Target: ACB domain-containing protein from sordariomyceta (possibly a single domain of it).

Target sequence: MTAFEDAVKDSKKLTSKPSNDDLLELYGLYKVATGEDISKAENPGTFDLKGKAKKRAWQKIVDEGISQEQAQERYVKLVEEMKTKYGYDADKVPEAVGSS

Starting antibody Fv, numbered sequentially along each chain: VH: QVQLQQSDAELVKPGASVKISCKASGYTSTSFSMHWVKQKPEQGLEWIGYINIDNGSAKYNEKFKGKATLTADKSSSTAYMQLNSLTSEDSAVYFCKMFVIGYWGQGTTLTVSS VL: DIVMTQSQKFMSTSLGNRVSVTCKASQNVGNLLAWFQQKPGQSPKTLIYSASFRASGVPDRFTGSGSGTDFTLTINNVQSEDLAEYFCQQNLRSPYTFGGGTKLEIK

Backbone model:
């Protein structure tokens, strides 16, 4: 299992809820790290404020022009910082948030 | 600046209960965990548990289940720890701590004396 | 439970010297280890988190190193205000256990 795959699992085992800014950054990094093409993404609905914020966060990472590998490295680093800031428990059952 | 203010020292009799408070100020979010730590001079530091202020969910060190009950008041950013059925072994300084790496309260000394 | 062991309960040194405080974990904790300083009569203060990152306001003469099971807090150029007890704590899993502490005395 790669460091990136481990970080994805770890991000679901935080013991307190991260700030929206950290979650959005993590989301944008995840989309680039997995190689998703933002030009093919569905546009969020007019009233879908959460979806709009997510797409803006994704676009921000795309605009930085980093490689997929670089996004994975940043994702890993951000998760390590979040584990310290928000707390971590390796035995925690991951949050069932899947649909985000 | 973030500050954690704990309630005053307590002198209580065996068998009683006590409720220690920890109020967070200078932090604009309720999305944090409050941890509790027991310190006895000869026994060092023991982690008791944490509570998430935003939703009241808690996790306990198994050694303290039944001894400690953690609660929170989100609107005042205050965490509470109730200690039940007190014995002399519960005499200690108790600290609250915001997050794992965060800020420590000043400590609350509990003395259980007959 | 993960047992954290600080094998030296007491250490003595002189001003300006370098001292190293060790901490061993009974299981691999990755880098999820913190160091705390507690001066007499005070609450603990966070020095190091994630094994090697200094907390805000901590002098750069404090450094943390190690990963997995073996960790070291190094204090370079020891100052008189470093008279304290030093604790490690693992943050990998509940219960988040502490080491027994190392008291630093300055001669």
């Amino acid at each position: 299992m790669t460091a990136f795959e481990d970080a994805v699992k770890d991000s679901k085992k935080l013991t307190s809820k991260p700030s929206n800014d950290d979650l959005l950054e993590l989301y944008g990094l995840y989309k680039v790290a997995t190689g998703e093409d933002i030009s093919k993404a569905e546009n969020p609905g007019t009233f879908d404020l959460k979806g709009k914020a997510k797409k803006r966060a994704w676009q921000k990472i795309v605009d930085e022009g980093i490689s997929q590998e670089q996004a994975q490295e940043r994702y890993v680093k951000l998760v390590e910082e979040m584990k310290t800031k928000y707390g971590y428990d390796a035995d925690k059952v991951p949050e069932a948030v899947g649909s985000s | 600046q973030v500050q954690l203010q704990q309630s005053d020292a307590e002198l209580v009799k065996p068998g009683a209960s006590v409720k220690i408070s920890c109020k967070a100020s200078g932090y604009t979010s309720t999305s944090f965990s409050m941890h509790w730590v027991k310190q006895k001079p000869e026994q060092g530091l023991e982690w008791i548990g944490y509570i998430n202020i935003d939703n009241g969910s808690a996790k306990y060190n198994e050694k303290f289940k039944g001894k400690a009950t953690l609660t929170a008041d989100k609107s005042s950013s205050t965490a509470y720890m109730q200690l039940n059925s007190l014995t002399s072994e519960d005499s200690a300084v108790y600290f609250c701590k915001m997050f794992v790496i965060g800020y420590w309260g000043q400590g609350t000394t509990l003395t259980v004396s007959s | 439970d993960i047992v954290m062991t600080q094998s030296q309960k007491f250490m003595s040194t002189s001003l300006g010297n370098r001292v190293s405080v060790t901490c061993k974990a009974s299981q691999n904790v990755g880098n999820l280890l913190a160091w705390f300083q507690q001066k007499p009569g005070q609450s603990p203060k966070t020095l190091i988190y994630s094994a090697s990152f200094r907390a805000s306001g901590v002098p750069d003469r404090f450094t943390g190193s190690g990963s997995g099971t073996d960790f070291t807090l190094t204090i370079n150029n020891v100052q008189s205000e470093d008279l304290a007890e030093y604790f490690c704590q693992q943050n990998l899993r509940s219960p988040y256990t502490f080491g027994g502490g190392t008291k630093l005395e300055i001669k």

All structures and binding effects described here were inferred by computation, not observed experimentally.

## Variant 1

Heavy I101->T + light S50->N altered two neighbours of target T84, which the isoleucine rested against and the serine hydrogen-bonded. The variant was predicted to keep roughly the parent's affinity and was not adopted. Heavy T101, still β-branched, preserved the packing, whereas light N50 only grazed target E80 and T84. The serine's hydrogen bond thus appeared dispensable here.

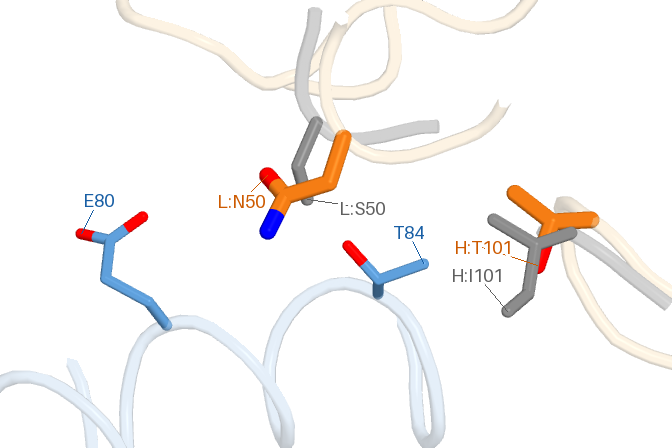
Light S50->N + heavy I101->T near target E80 and T84, with old side chains gray, new ones orange and target residues blue. Throughout, dashed lines are the polar contacts of just the one model drawn; only those that persist from model to model count as bonds in the text.

## Variant 2

Light L32->I + Y96->N replaced a leucine lying against target K83 and Y88 and a tyrosine hydrogen-bonded to the Y88 backbone. In the model, this variant engaged the target far less strongly than the parent. No reliable complex emerged. Asparagine was probably too short for the tyrosine's bond, although isoleucine's different branching could also have contributed.

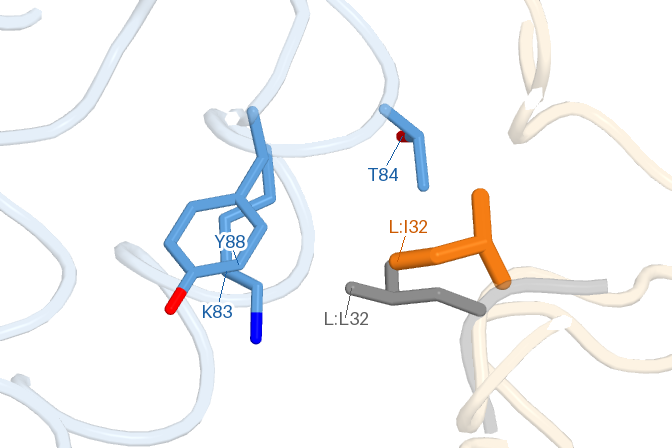
Light L32->I with target K83, T84 and Y88.

## Variant 3

In heavy V100->N + light L92->I, the original valine contacted target G87, while the leucine touched target A90 and shared a backbone hydrogen bond with it. Predicted binding improved, and this variant became the parent. Light I92 kept the backbone bond and settled against target Y88; heavy N100 only brushed G87 and Y88. The new nonpolar contact may have helped, but neither substitution was tested alone.

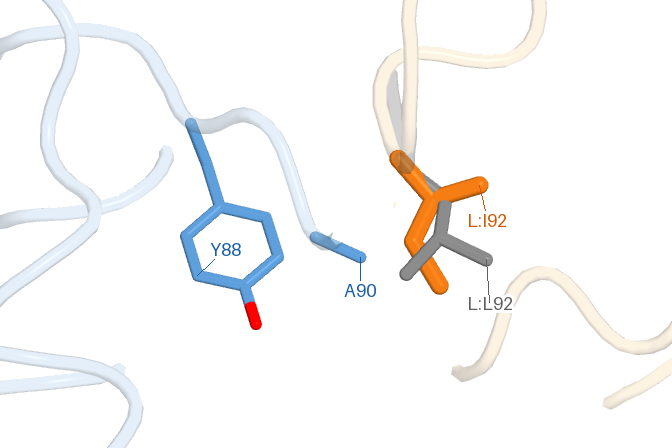
Light L92->I with target Y88 and A90.

## Variant 4

Heavy S31->E + F99->P replaced residues that, in the new parent, lightly touched target K17 and target S16, K85 and Y86, respectively. The computed consequence was worse binding. Heavy P99 met target Y86, but E31 found no stable partner. Heavy S33 gained hydrogen bonds to target S16 and the T15 backbone, while heavy N52 lost its bond to T15, a loss that may have outweighed the gains.

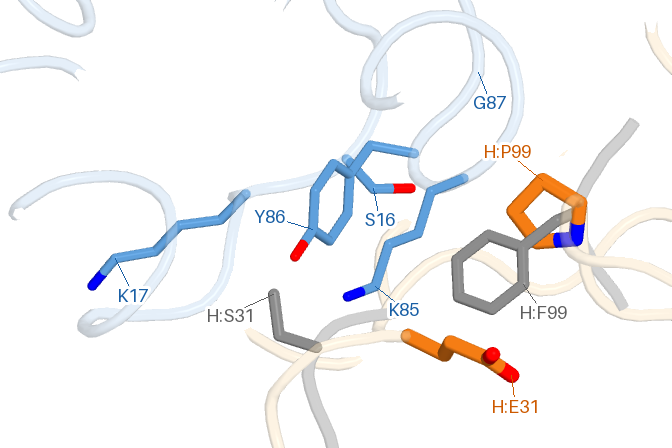
Heavy F99->P + S31->E with target S16, K17, K85, Y86 and G87.

## Variant 5

Heavy F99->H + light S50->I changed the phenylalanine skirting target S16, K85 and Y86 and the serine bonded to target T84. This variant was modelled as a much weaker binder than the parent. Its placement was uncertain. Since variant 1 tolerated losing the serine's bond, isoleucine's branched bulk or histidine's polarity seemed the likelier cause.

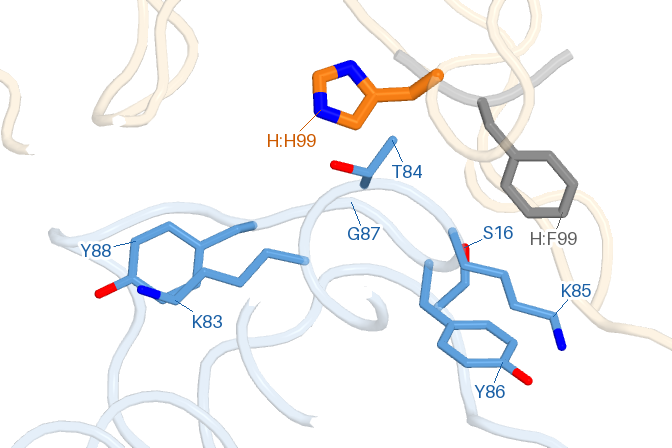
Heavy F99->H with target S16 and K83 through Y88.

## Variant 6

Heavy N52->T + light Y96->R replaced side chains hydrogen-bonded to the backbones of target T15 and Y88, respectively. The predicted effect was a large reduction in binding. No dependable binding mode was found. Both replacements could form hydrogen bonds, but probably lacked the geometry these fixed backbone partners required.

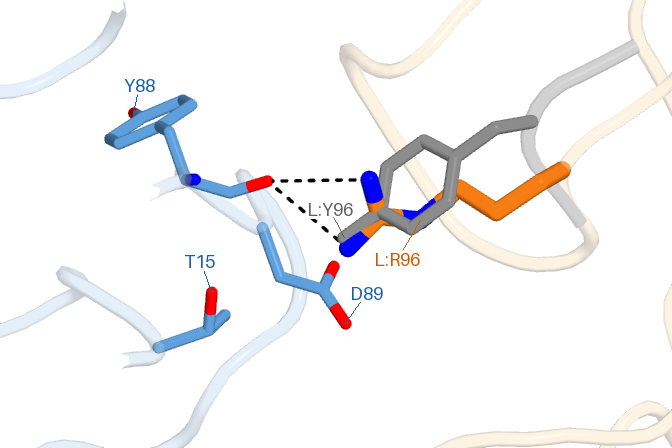
Light Y96->R with target T15, Y88 and D89.

## Variant 7

Heavy N52->D + N100->G changed one asparagine bonded to the target T15 backbone and another in slight contact with target G87 and Y88. The variant was expected to lose affinity relative to the parent. Heavy D52 held no lasting contact, and G100 only grazed target T84. Aspartate lacks the amide's hydrogen-bond donor, a plausible cause, although glycine may also have loosened CDR-H3.

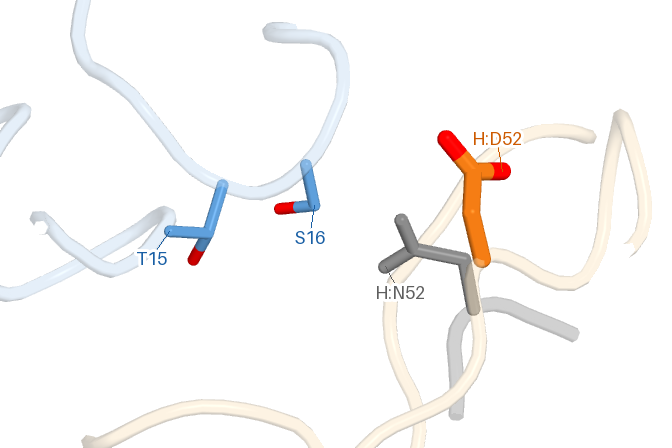
Heavy N52->D with target T15 and S16.

## Variant 8

Heavy S31->Y + Y50->F involved the serine at the edge of target K17 and the CDR-H2 tyrosine resting on target T15. As modelled, the variant engaged the target much less strongly than the parent. Yet heavy Y31 lay against K17, F50 still met T15, and light I92 gained contact with target A90. These contacts did not explain the decline.

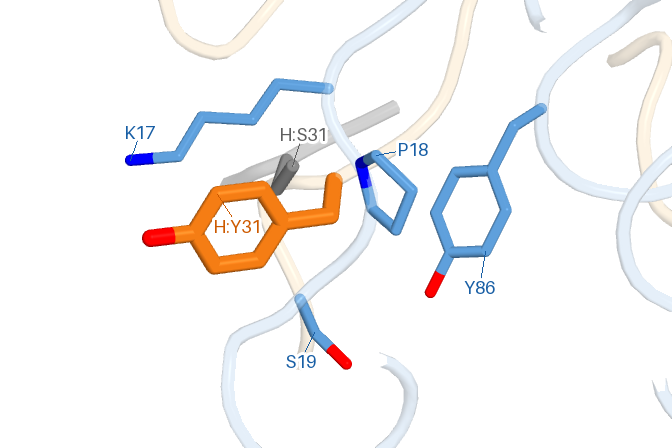
Heavy S31->Y with target K17, P18, S19 and Y86, the old binder superposed on the new pose.

## Variant 9

Light N31->T + N91->I replaced asparagines in marginal contact with target E80 and Y88, respectively. Predicted binding held about steady, and the parent was retained. Light T31 still grazed E80, and I91 skimmed target T84 and Y88. Both positions probably contributed too little for these changes to matter.

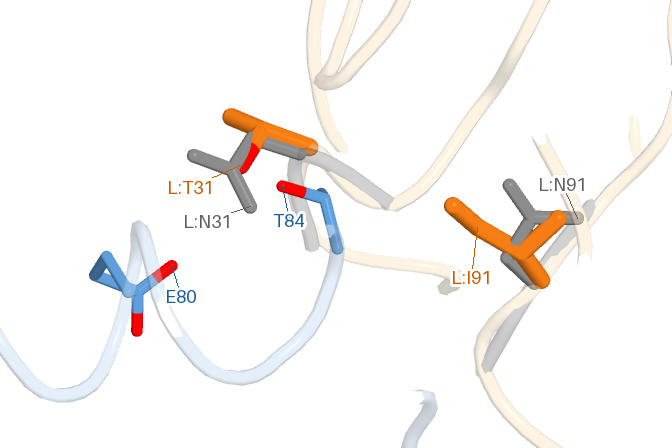
Light N91->I + N31->T with target E80 and T84.

## Variant 10

Heavy S33->F + light Y49->G changed a CDR-H1 serine just reaching target S16 and a framework tyrosine lying against target T84. Computed binding worsened sharply. The complex could not be placed reliably. Phenylalanine may have crowded the target loop around S16, while glycine left no side chain to cover T84.

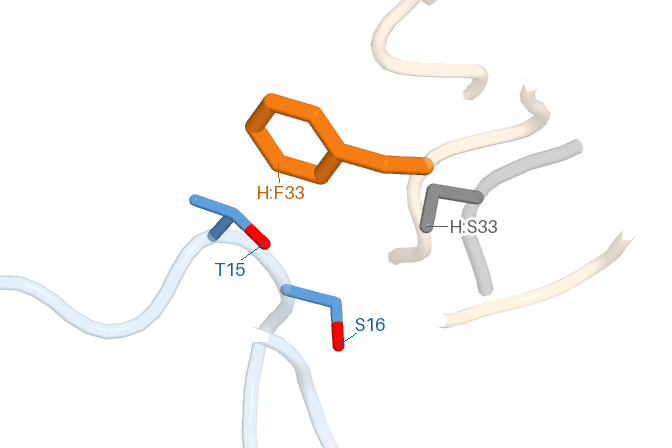
Heavy S33->F with target T15 and S16.

## Variant 11

Heavy N52->D + light L32->F altered the asparagine bonded to the target T15 backbone and the leucine against target K83 and Y88. The variant was predicted to be a far weaker binder than the parent. Unlike variant 7, which shared heavy D52, it gave no credible complex, suggesting that the phenyl ring fitted poorly, though the two variants also differed at heavy 100.

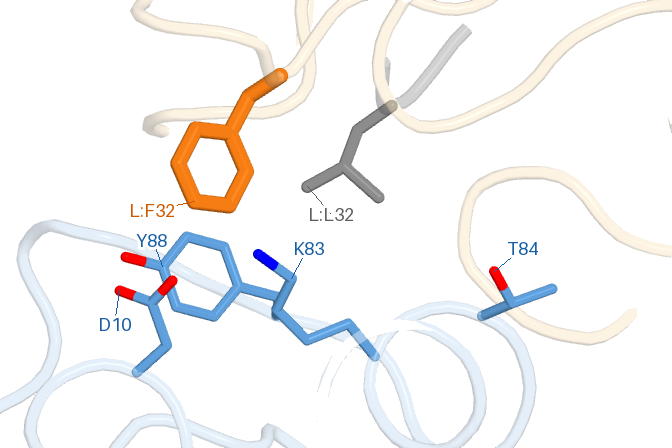
Light L32->F with target D10, K83, T84 and Y88.

## Variant 12

Heavy Y50->A + F99->Y changed the ring covering target T15 and the ring bordering target S16, K85 and Y86. The modelled effect on binding was a steep reduction. No trustworthy arrangement was obtained. Alanine presumably gave up the packing at T15, and the added hydroxyl at heavy 99 may have been hard to accommodate.

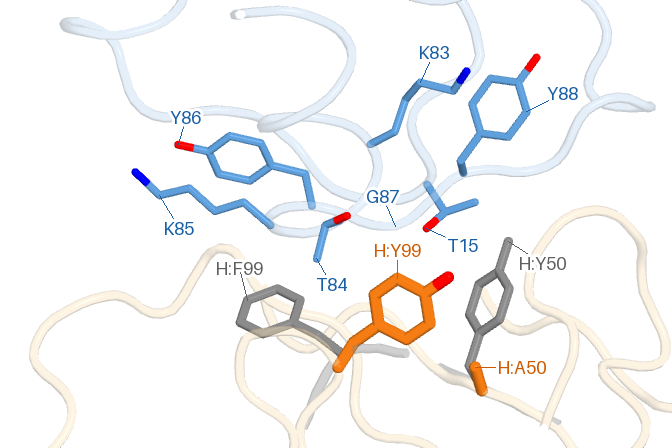
Heavy F99->Y + Y50->A with target T15 and K83 through Y88, the variant superposed on the earlier design's pose.

## Variant 13

Light N31->L + L32->N swapped adjacent CDR-L1 residues, the first grazing target E80 and the second contacting target K83 and Y88. The variant was predicted to lose much of the parent's affinity. The binder shifted: light N32 hydrogen-bonded K83 and still met Y88, while L31 had no persistent contact. Light S50 traded target T84 for E80, heavy F99 reached T84, and light I92 left Y88. The new polar bonds apparently did not replace leucine's nonpolar fit.

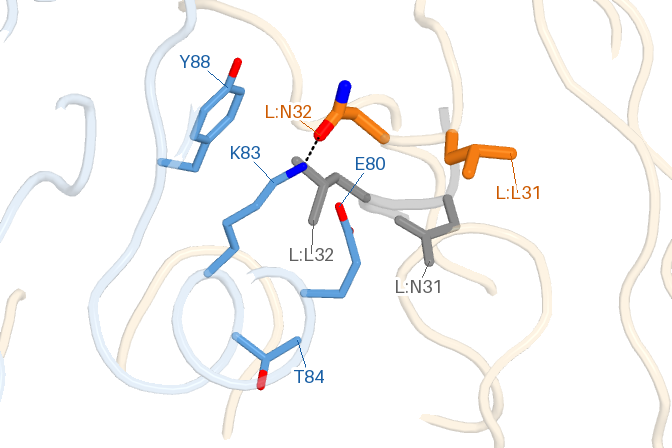
Light L32->N + N31->L with target E80, K83, T84 and Y88.

## Variant 14

Heavy S31->E + light Y49->E replaced the serine near target K17 and the tyrosine against target T84. In the prediction, this variant engaged the target more strongly than the parent and succeeded it. Heavy E31 formed a salt bridge with K17, and light E49 kept contact with T84, although heavy I101 lost its own. Charge pairing plausibly helped, but E31 had formed no such bridge in variant 4, so any benefit seemed to depend on context.

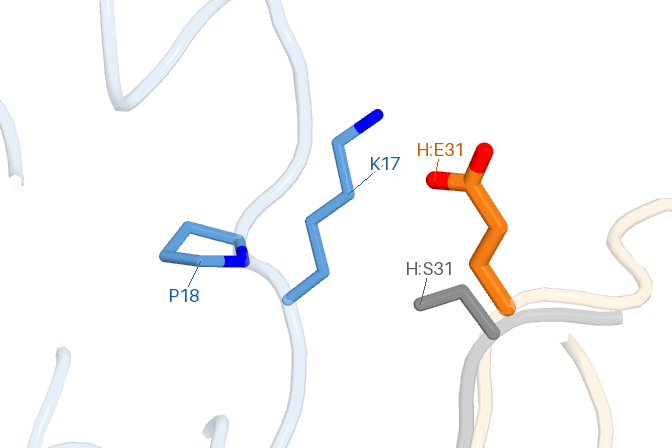
Heavy S31->E with target K17 and P18.

## Variant 15

Heavy S29->F + F99->P changed a serine with no stable target contact and a phenylalanine that now only brushed target K85. Predicted binding improved greatly, and the variant was adopted. Heavy P99 rested on target Y86, while F29 remained without a partner. Heavy E31 gained contact with target S19, and heavy F32 with K85 and Y86. Phenylalanine may have reshaped CDR-H1 as proline made room for it. Proline alone could not be credited, because variant 4 also carried E31 and P99, without heavy F29 or light E49.

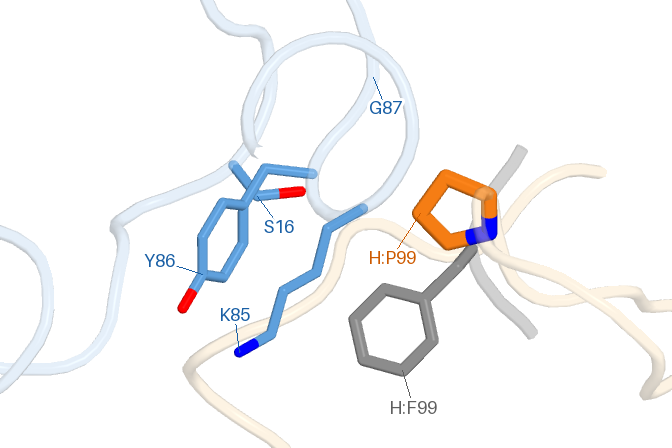
Heavy F99->P with target S16, K85, Y86 and G87.

## Final design and target preferences

Variant 15 was the best design, with a confidently modelled interface and far stronger predicted binding than the starting Fv. It carried heavy S29->F + S31->E + F99->P + V100->N and light Y49->E + L92->I.

Final sequence: VH: QVQLQQSDAELVKPGASVKISCKASGYTFTEFSMHWVKQKPEQGLEWIGYINIDNGSAKYNEKFKGKATLTADKSSSTAYMQLNSLTSEDSAVYFCKMPNIGYWGQGTTLTVSS VL: DIVMTQSQKFMSTSLGNRVSVTCKASQNVGNLLAWFQQKPGQSPKTLIESASFRASGVPDRFTGSGSGTDFTLTINNVQSEDLAEYFCQQNIRSPYTFGGGTKLEIK

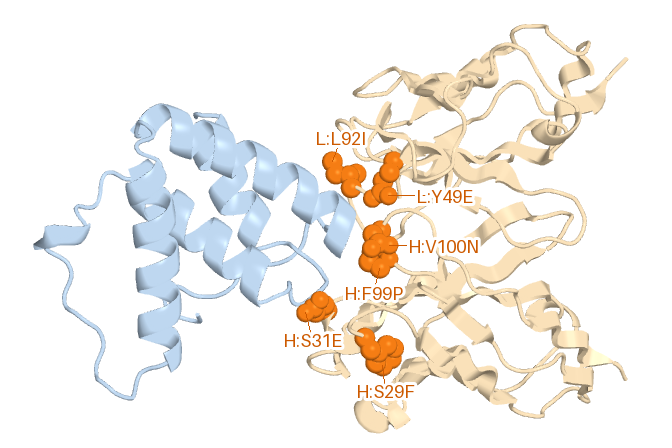
The final complex, with the target pale blue, the binder pale orange and side chains differing from the start as orange spheres.

The predictions favored gripping two stretches of the target. Along T15 to S19, heavy Y50 supplied an aromatic ring against T15, heavy N52 an amide for its backbone, and heavy S33 a small hydrogen-bonding partner for S16. Acidic heavy D54 and E31 lay against K17 and S19, respectively; the earlier E31 salt bridge was not among the final contacts.

Along target T84 to D91, the models favored light E49 and S50 at T84, nonpolar heavy F32 and P99 at Y86, and aliphatic light L32 and I92 around Y88. Light Y96 and I92 bonded to the backbones of target Y88 and A90. The target's acidic residues took complementary partners: heavy K59 and light S94 at D89, and light R93 at D91.

Because substitutions came in pairs, individual liabilities remained inferences. The predictions disfavored every variant that replaced light L32, light Y96, heavy Y50 or heavy N52, as well as those carrying histidine or tyrosine at heavy 99, a large ring at heavy 31 or 33, glycine at light 49 or isoleucine at light 50. They favored keeping the backbone-directed hydrogen bonds and close nonpolar contacts while adjusting the surrounding loops.